# Substitutions in a minibinder against MreB

The starting design is a 69-residue minibinder that sets three helices against rod shape-determining protein MreB from Campylobacterota. All structures and binding outcomes here are computational estimates, and none has been measured.

Target: MLSMFKTQIFYVKIRENSFNIKCIDSGENIVLDAKTPFSSKRLLIGEFEVAEKLLRSGFKKLIKGFIAPIAVKHPLELVDDKLSGVEEKIFREIALSAGARKVKLWLGDELTDQELLSV

Starting design: SNAEEQYFKVLEKVPELTEEEAVIYVLLQYEGFSNEEIERAFELRDGPEGAEEYKKAYKRIKRVVKENQ

A model of the two together, with the target as the first chain:
């Protein structure tokens, strides 16, 4: 009953050609390994459309509410301690295109469920 | 919660609304979500047809609520 009125939070960890997505509210977790690569040698997201479609498929599997989710994106490979402006835009735009209504970017240590609930 | 309370009140006042329509109405009217934010969820779940189903539902909700006033 109450869940129908709440936004879901999807914690998206990104590695080369892979998304690990956890729905914080339910604890449900999926791993999506790309069959068509979206990463290159230098770029975690080298193929926007490929990454977007894969991410969207994951969001589709996890969504249960009537509100588009909040995505917390955490790239874990092929990024420096800071994202360039282009990298930030690409990470944000992929998640928005995949169906998120709000996107937060994170580069620190893995976030706990408690930290994610405060977003 | 306030949203759940409003949901039950809406169903009492406008019994012609389905449960799903009452949820949508509460989200729009009392929780401050936009049509786009809800439509995106329907599109994510069911593709472009889901977005169209939401648009139809929104039109019906508006008509039914107006007629009940």

Binder helix 1 lies against the target's M1, L2 and F5. Helix 2 reaches target M4, F5, F66 and I67, while helix 3 runs along F59, K60, I63 and the F66 loop and makes polar contacts around R101. Each variant is built on and compared with the incumbent, the best design so far.

## 1. E4I

Binder E4, in helix 1, rests against target M1 and L2. With isoleucine there, predicted binding is greatly reduced, and no reliable pose emerges. Although the neighbors are hydrophobic, glutamate may offer reach or hydrogen bonding that isoleucine lacks.

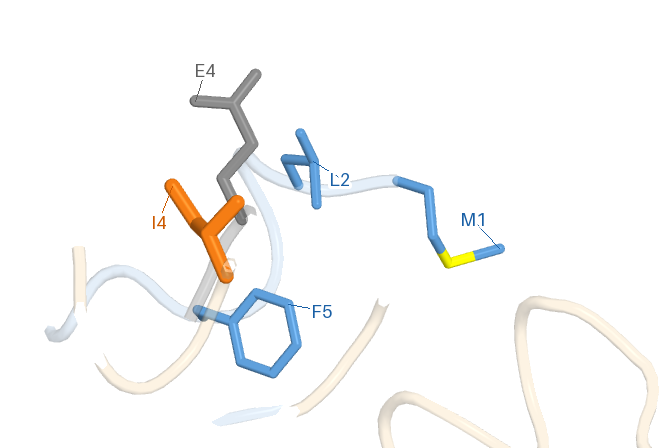
E4I near target M1, L2 and F5, with the old side chain gray, the new one orange and target residues blue, as in all close-ups. These views use one predicted model apiece and draw its polar contacts as dashes; the text follows the consensus of the predictions, so the two can differ.

## 2. R40E

In helix 3, binder R40 hydrogen-bonds to the backbone of target L96 and A100. The charge reversal is computed to be highly unfavorable, leaving the complex without a well-defined arrangement. Glutamate cannot donate hydrogen bonds to backbone carbonyls and may repel them.

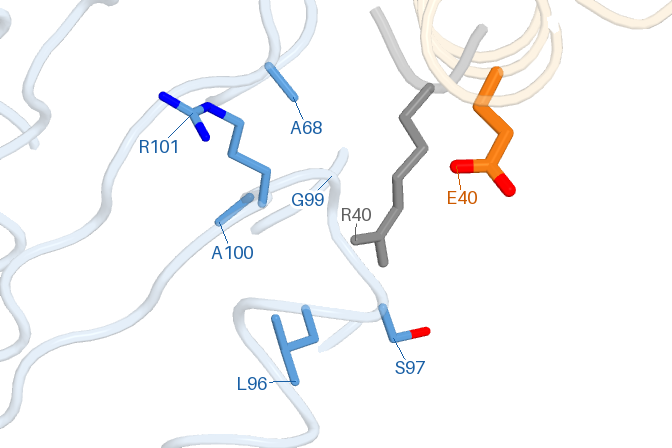
R40E with target L96, A100 and R101.

## 3. L27D

Binder L27 extends from helix 2 to target F5, F66 and I67. The aspartate variant is predicted to bind far worse. It cannot be placed with confidence, probably because burying a charge among these nonpolar residues is costly.

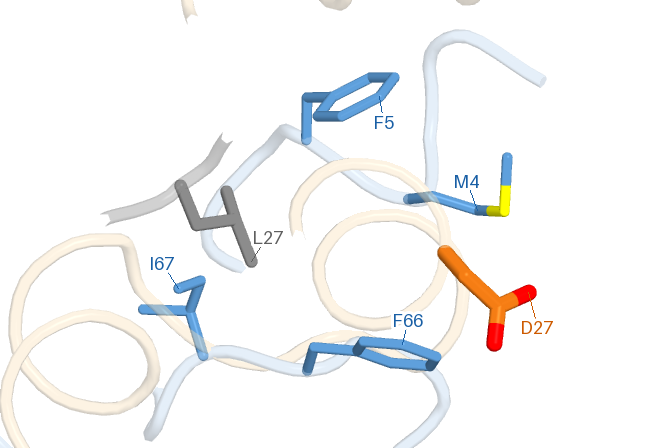
L27D, superposed on the incumbent's pose, with target F5, F66 and I67.

## 4. L44G

Binder L44, in helix 3, nestles against target F59, K60 and I63. Computed binding goes down sharply with glycine, and the pose becomes uncertain. Removing the side chain likely empties this patch and loosens the helix.

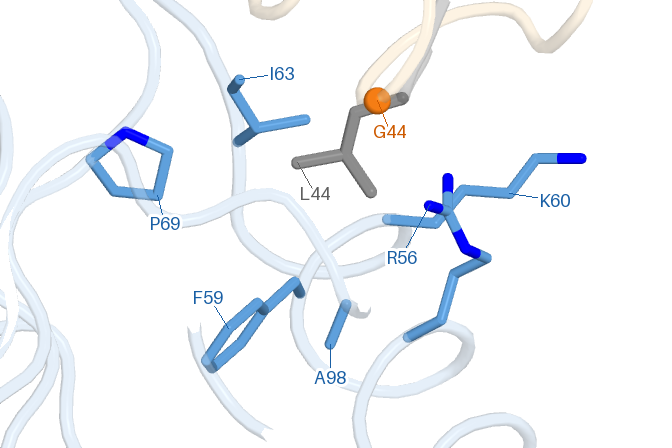
L44G, overlaid on the incumbent's pose, with target F59, K60 and I63.

## 5. A3E

Binder A3, in helix 1, touches target F5. Glutamate is predicted to be very damaging. No dependable complex is obtained, suggesting that a long, charged side chain sits poorly beside the ring.

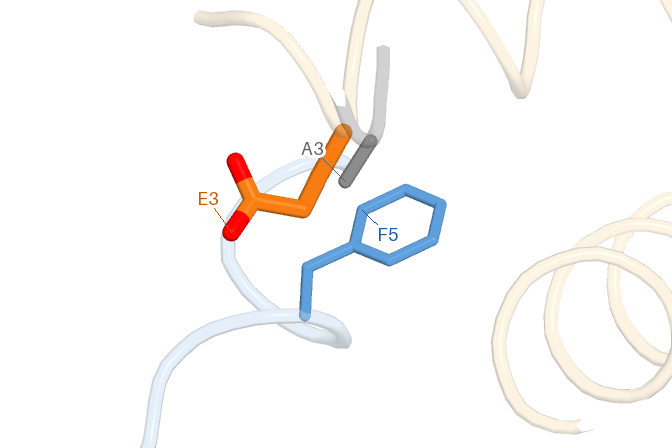
A3E beside target F5.

## 6. R45F

Binder R45 lies along target I63 from helix 3. Phenylalanine greatly reduces predicted binding and leaves the binder's placement unresolved. A rigid ring may be unable to follow the path of the flexible arginine.

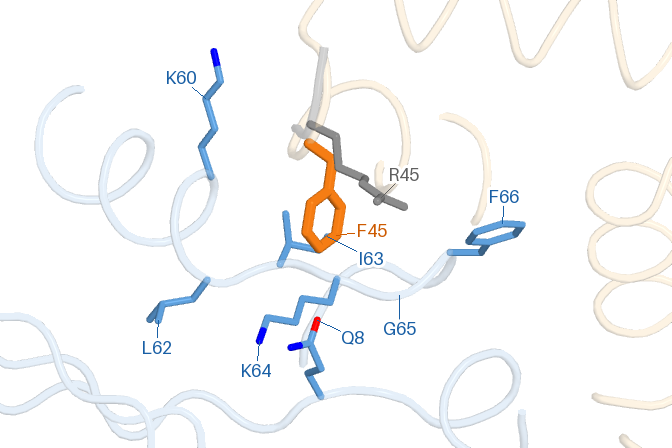
R45F, superposed on the incumbent's pose, near target I63, G65 and F66.

## 7. A41I

Binder A41, in helix 3, faces target F66 and I67. The isoleucine variant is predicted to bind much worse, with no convincing pose. Its hydrophobic character suits these neighbors, so size or shape is the likelier problem.

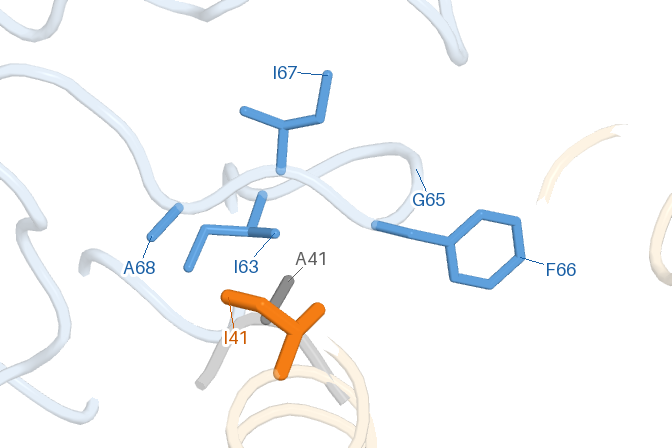
A41I with target F66, I67 and A68.

## 8. R45Y

Tyrosine replaces binder R45, the neighbor of target I63. This is computed to be strongly unfavorable, and the docking is again uncertain. Adding a hydroxyl to the ring appears not to make up for the loss of arginine's reach or charge.

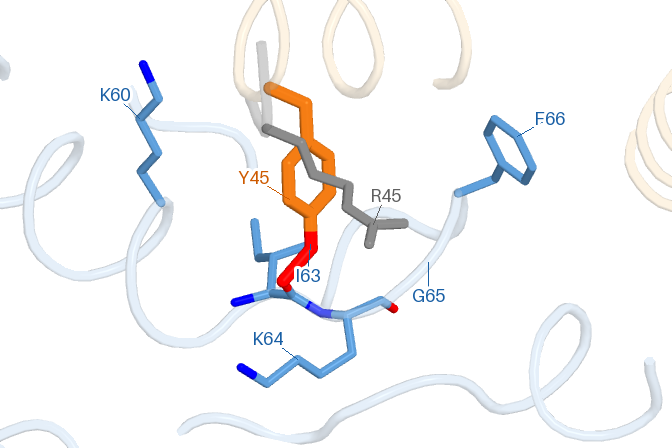
R45Y near target I63, K64 and G65.

## 9. A41V

Valine replaces binder A41 against target F66 and I67. Predicted binding is improved, and A41V becomes the incumbent. V41 keeps both contacts and adds target A68, probably filling space that alanine leaves open without the extra bulk of isoleucine.

The gain comes despite losses elsewhere. Binder L27 no longer touches target F66, and binder E37 gives up its backbone hydrogen bond with target A68 and its packing against R101.

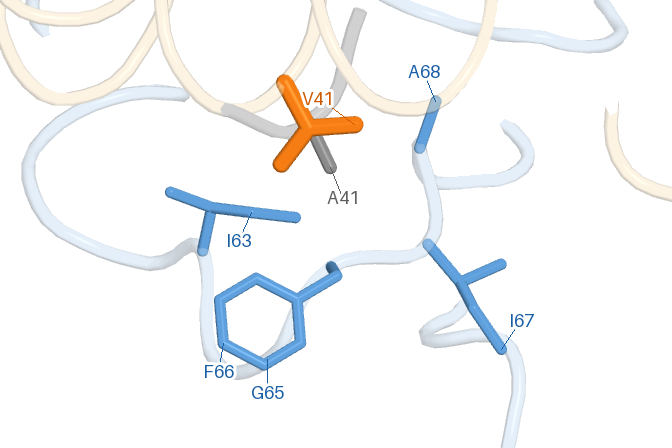
A41V with target F66, I67 and A68.

## 10. E20D

Binder E20, in helix 2, leans on target F66. Shortening it to aspartate is predicted to be advantageous, making A41V/E20D the incumbent. D20 still touches F66, so the contacts do not explain the gain. The shorter acid may simply fit more comfortably beside the ring.

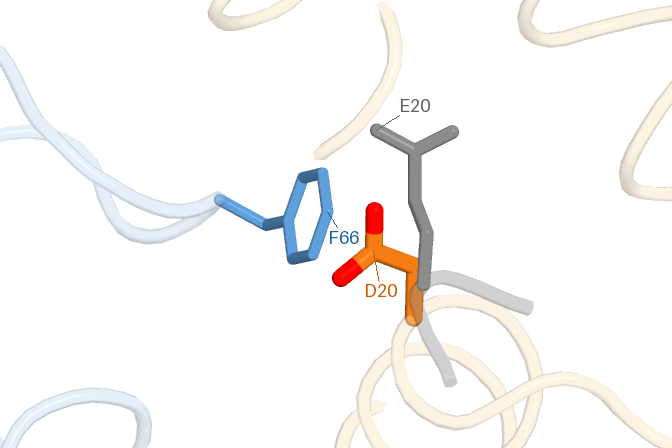
E20D beside target F66.

## 11. V41Q

Binder V41 contacts target F66, I67 and A68. With glutamine, computed binding goes down steeply and no trustworthy pose remains. Together with the isoleucine result, this suggests a tight, nonpolar space with room for little more than valine.

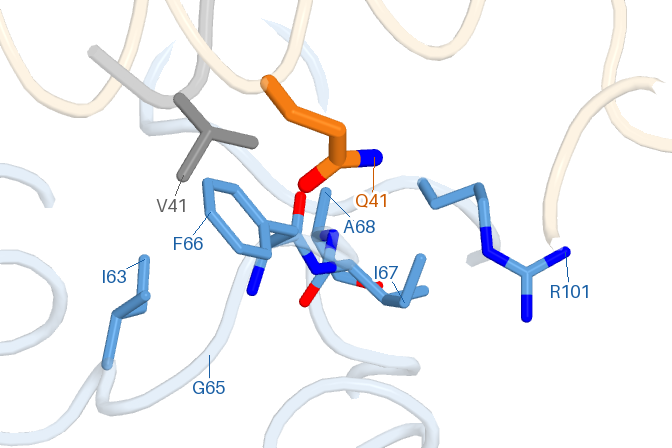
V41Q with target F66, I67 and A68.

## 12. I38D

Binder I38, in helix 3, only grazes target F66. Aspartate is nevertheless predicted to be highly damaging. D38 makes no consistent target contact, while binder L27 regains target F66 and binder R45 loses target I63. These shifts suggest that I38 supports the binder's own helix packing, which a charge would disturb.

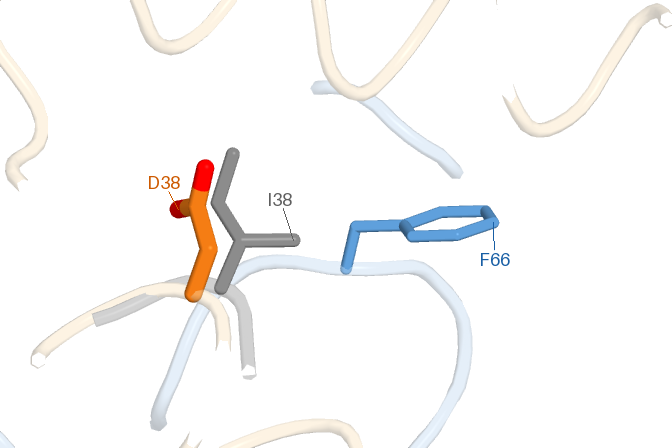
I38D near target F66.

## 13. Y7H

In the incumbent, binder Y7 spans target L2, M4 and F5 from helix 1. The histidine variant is predicted to bind far worse. Its position on the target is unclear, and the smaller, more polar ring probably covers this hydrophobic stretch poorly.

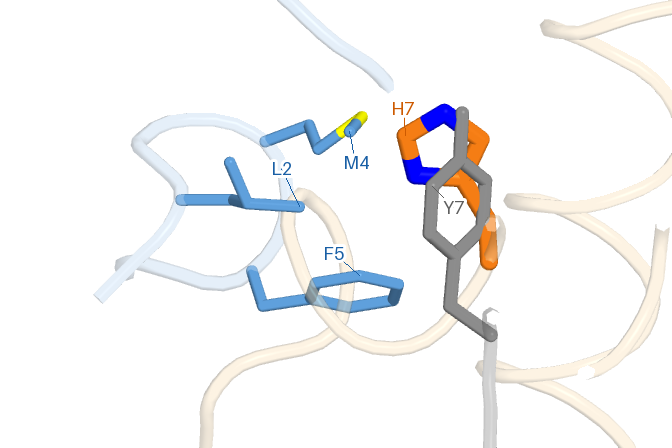
Y7H, overlaid on the incumbent's pose, with target L2, M4 and F5.

## 14. V26K

Binder V26, in helix 2, sits against target F5. Lysine is computed to be very unfavorable and yields no credible complex. It likely brings too much length and charge into the nonpolar cluster around F5.

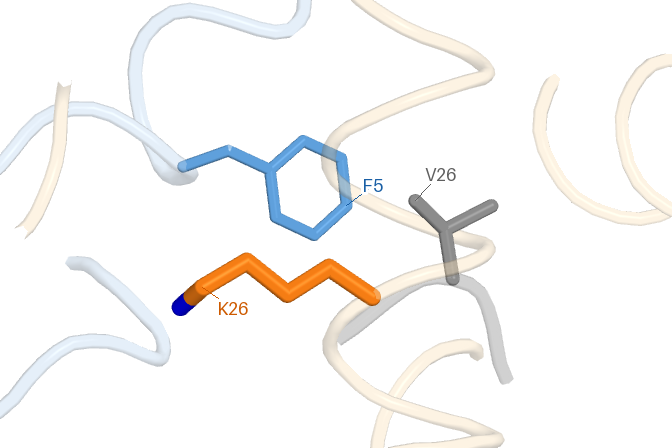
V26K beside target F5.

## 15. A3K

Lysine replaces binder A3 next to target F5. Predicted binding is greatly reduced. K3 still touches F5, so a lost contact is not the explanation. Since glutamate also fares badly, the position seems to prefer a small, uncharged residue.

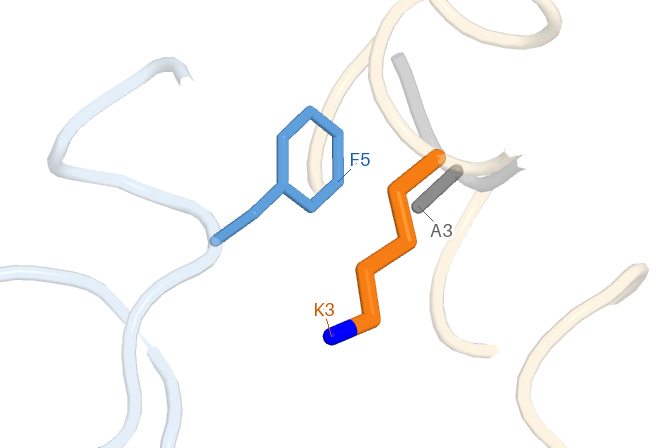
A3K beside target F5.

## 16. R45Q

In the incumbent, binder R45 both touches target I63 and hydrogen-bonds to the backbone of G65. Glutamine sends computed binding sharply down, and the pose is left in doubt. A flexible polar residue thus does not suffice, and all three replacements point to a need for arginine's length or positive charge.

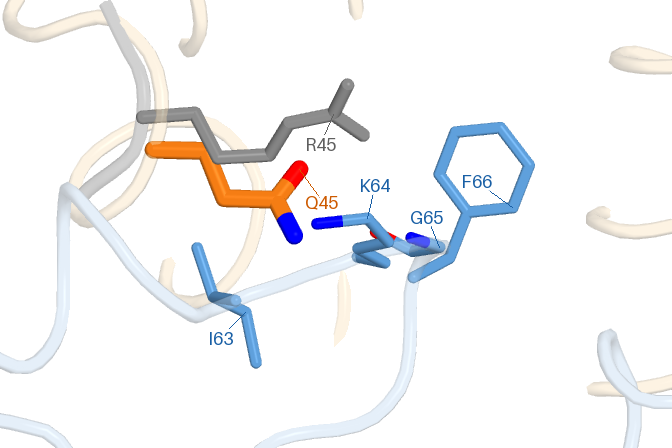
R45Q, superposed on the incumbent's pose, with target I63 and G65.

## 17. L44N

Asparagine replaces binder L44 against target F59, K60 and I63. The variant is predicted to bind much worse and has no settled placement. Like glycine, asparagine lacks the hydrocarbon surface that this patch appears to need.

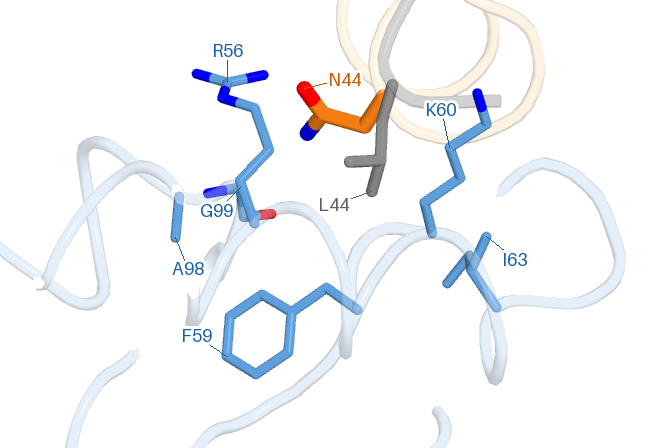
L44N, overlaid on the incumbent's pose, with target F59, K60 and I63.

## 18. L27F

Binder L27 now contacts target F5 and I67. With phenylalanine, predicted binding is reduced, though less severely than in the earlier aspartate variant. F27 keeps both contacts, but binder L44 leaves target F59 and K60 and meets R56. The larger ring may nudge the binder enough to displace helix 3.

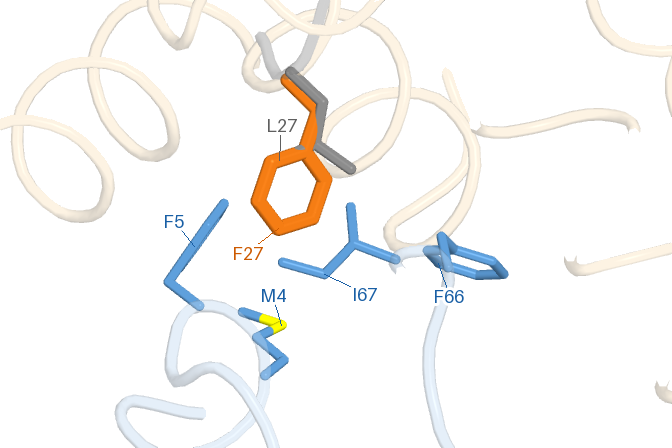
L27F with target F5, F66 and I67.

## Final design

The best design is E20D/A41V. It is predicted to bind far better than the starting design, and its interface is modelled with confidence.

Final sequence: SNAEEQYFKVLEKVPELTEDEAVIYVLLQYEGFSNEEIERVFELRDGPEGAEEYKKAYKRIKRVVKENQ

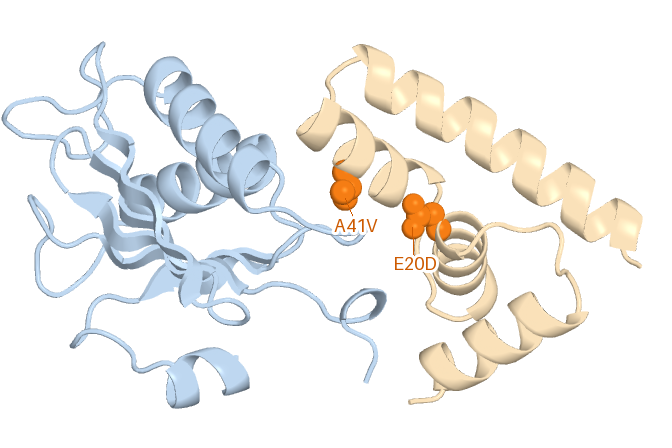
The final complex, with the target pale blue, the binder pale orange and the side chains of D20 and V41 as orange spheres.

## What the predictions favor

The predictions favor closely fitted, mostly nonpolar coverage of three target patches. At the target's N-terminal L2, M4 and F5, they prefer a small binder A3, a broad aromatic Y7 and aliphatic V26 and L27. Binder F8 and V23 also pack here but were not varied.

At the target's F66–A68 loop, binder position 41 does best with valine, ahead of the smaller alanine and the larger isoleucine and glutamine. Aspartate is preferred to glutamate at position 20. The untested binder residues V23, I24, F33 and F42 complete this surface. Against target F59, K60 and I63, binder position 44 favors leucine over glycine or a polar residue.

The polar binder residues to keep are E4 and R45, which in the final model hydrogen-bond to the backbone of target L2 and G65, respectively. R40 is preferred to glutamate in the starting design, although its hydrogen bonds are not among the final contacts. The changes to avoid are charges at binder positions 3, 26, 27 and 38, excess bulk at 27 and 41, and aromatic rings or glutamine at 45.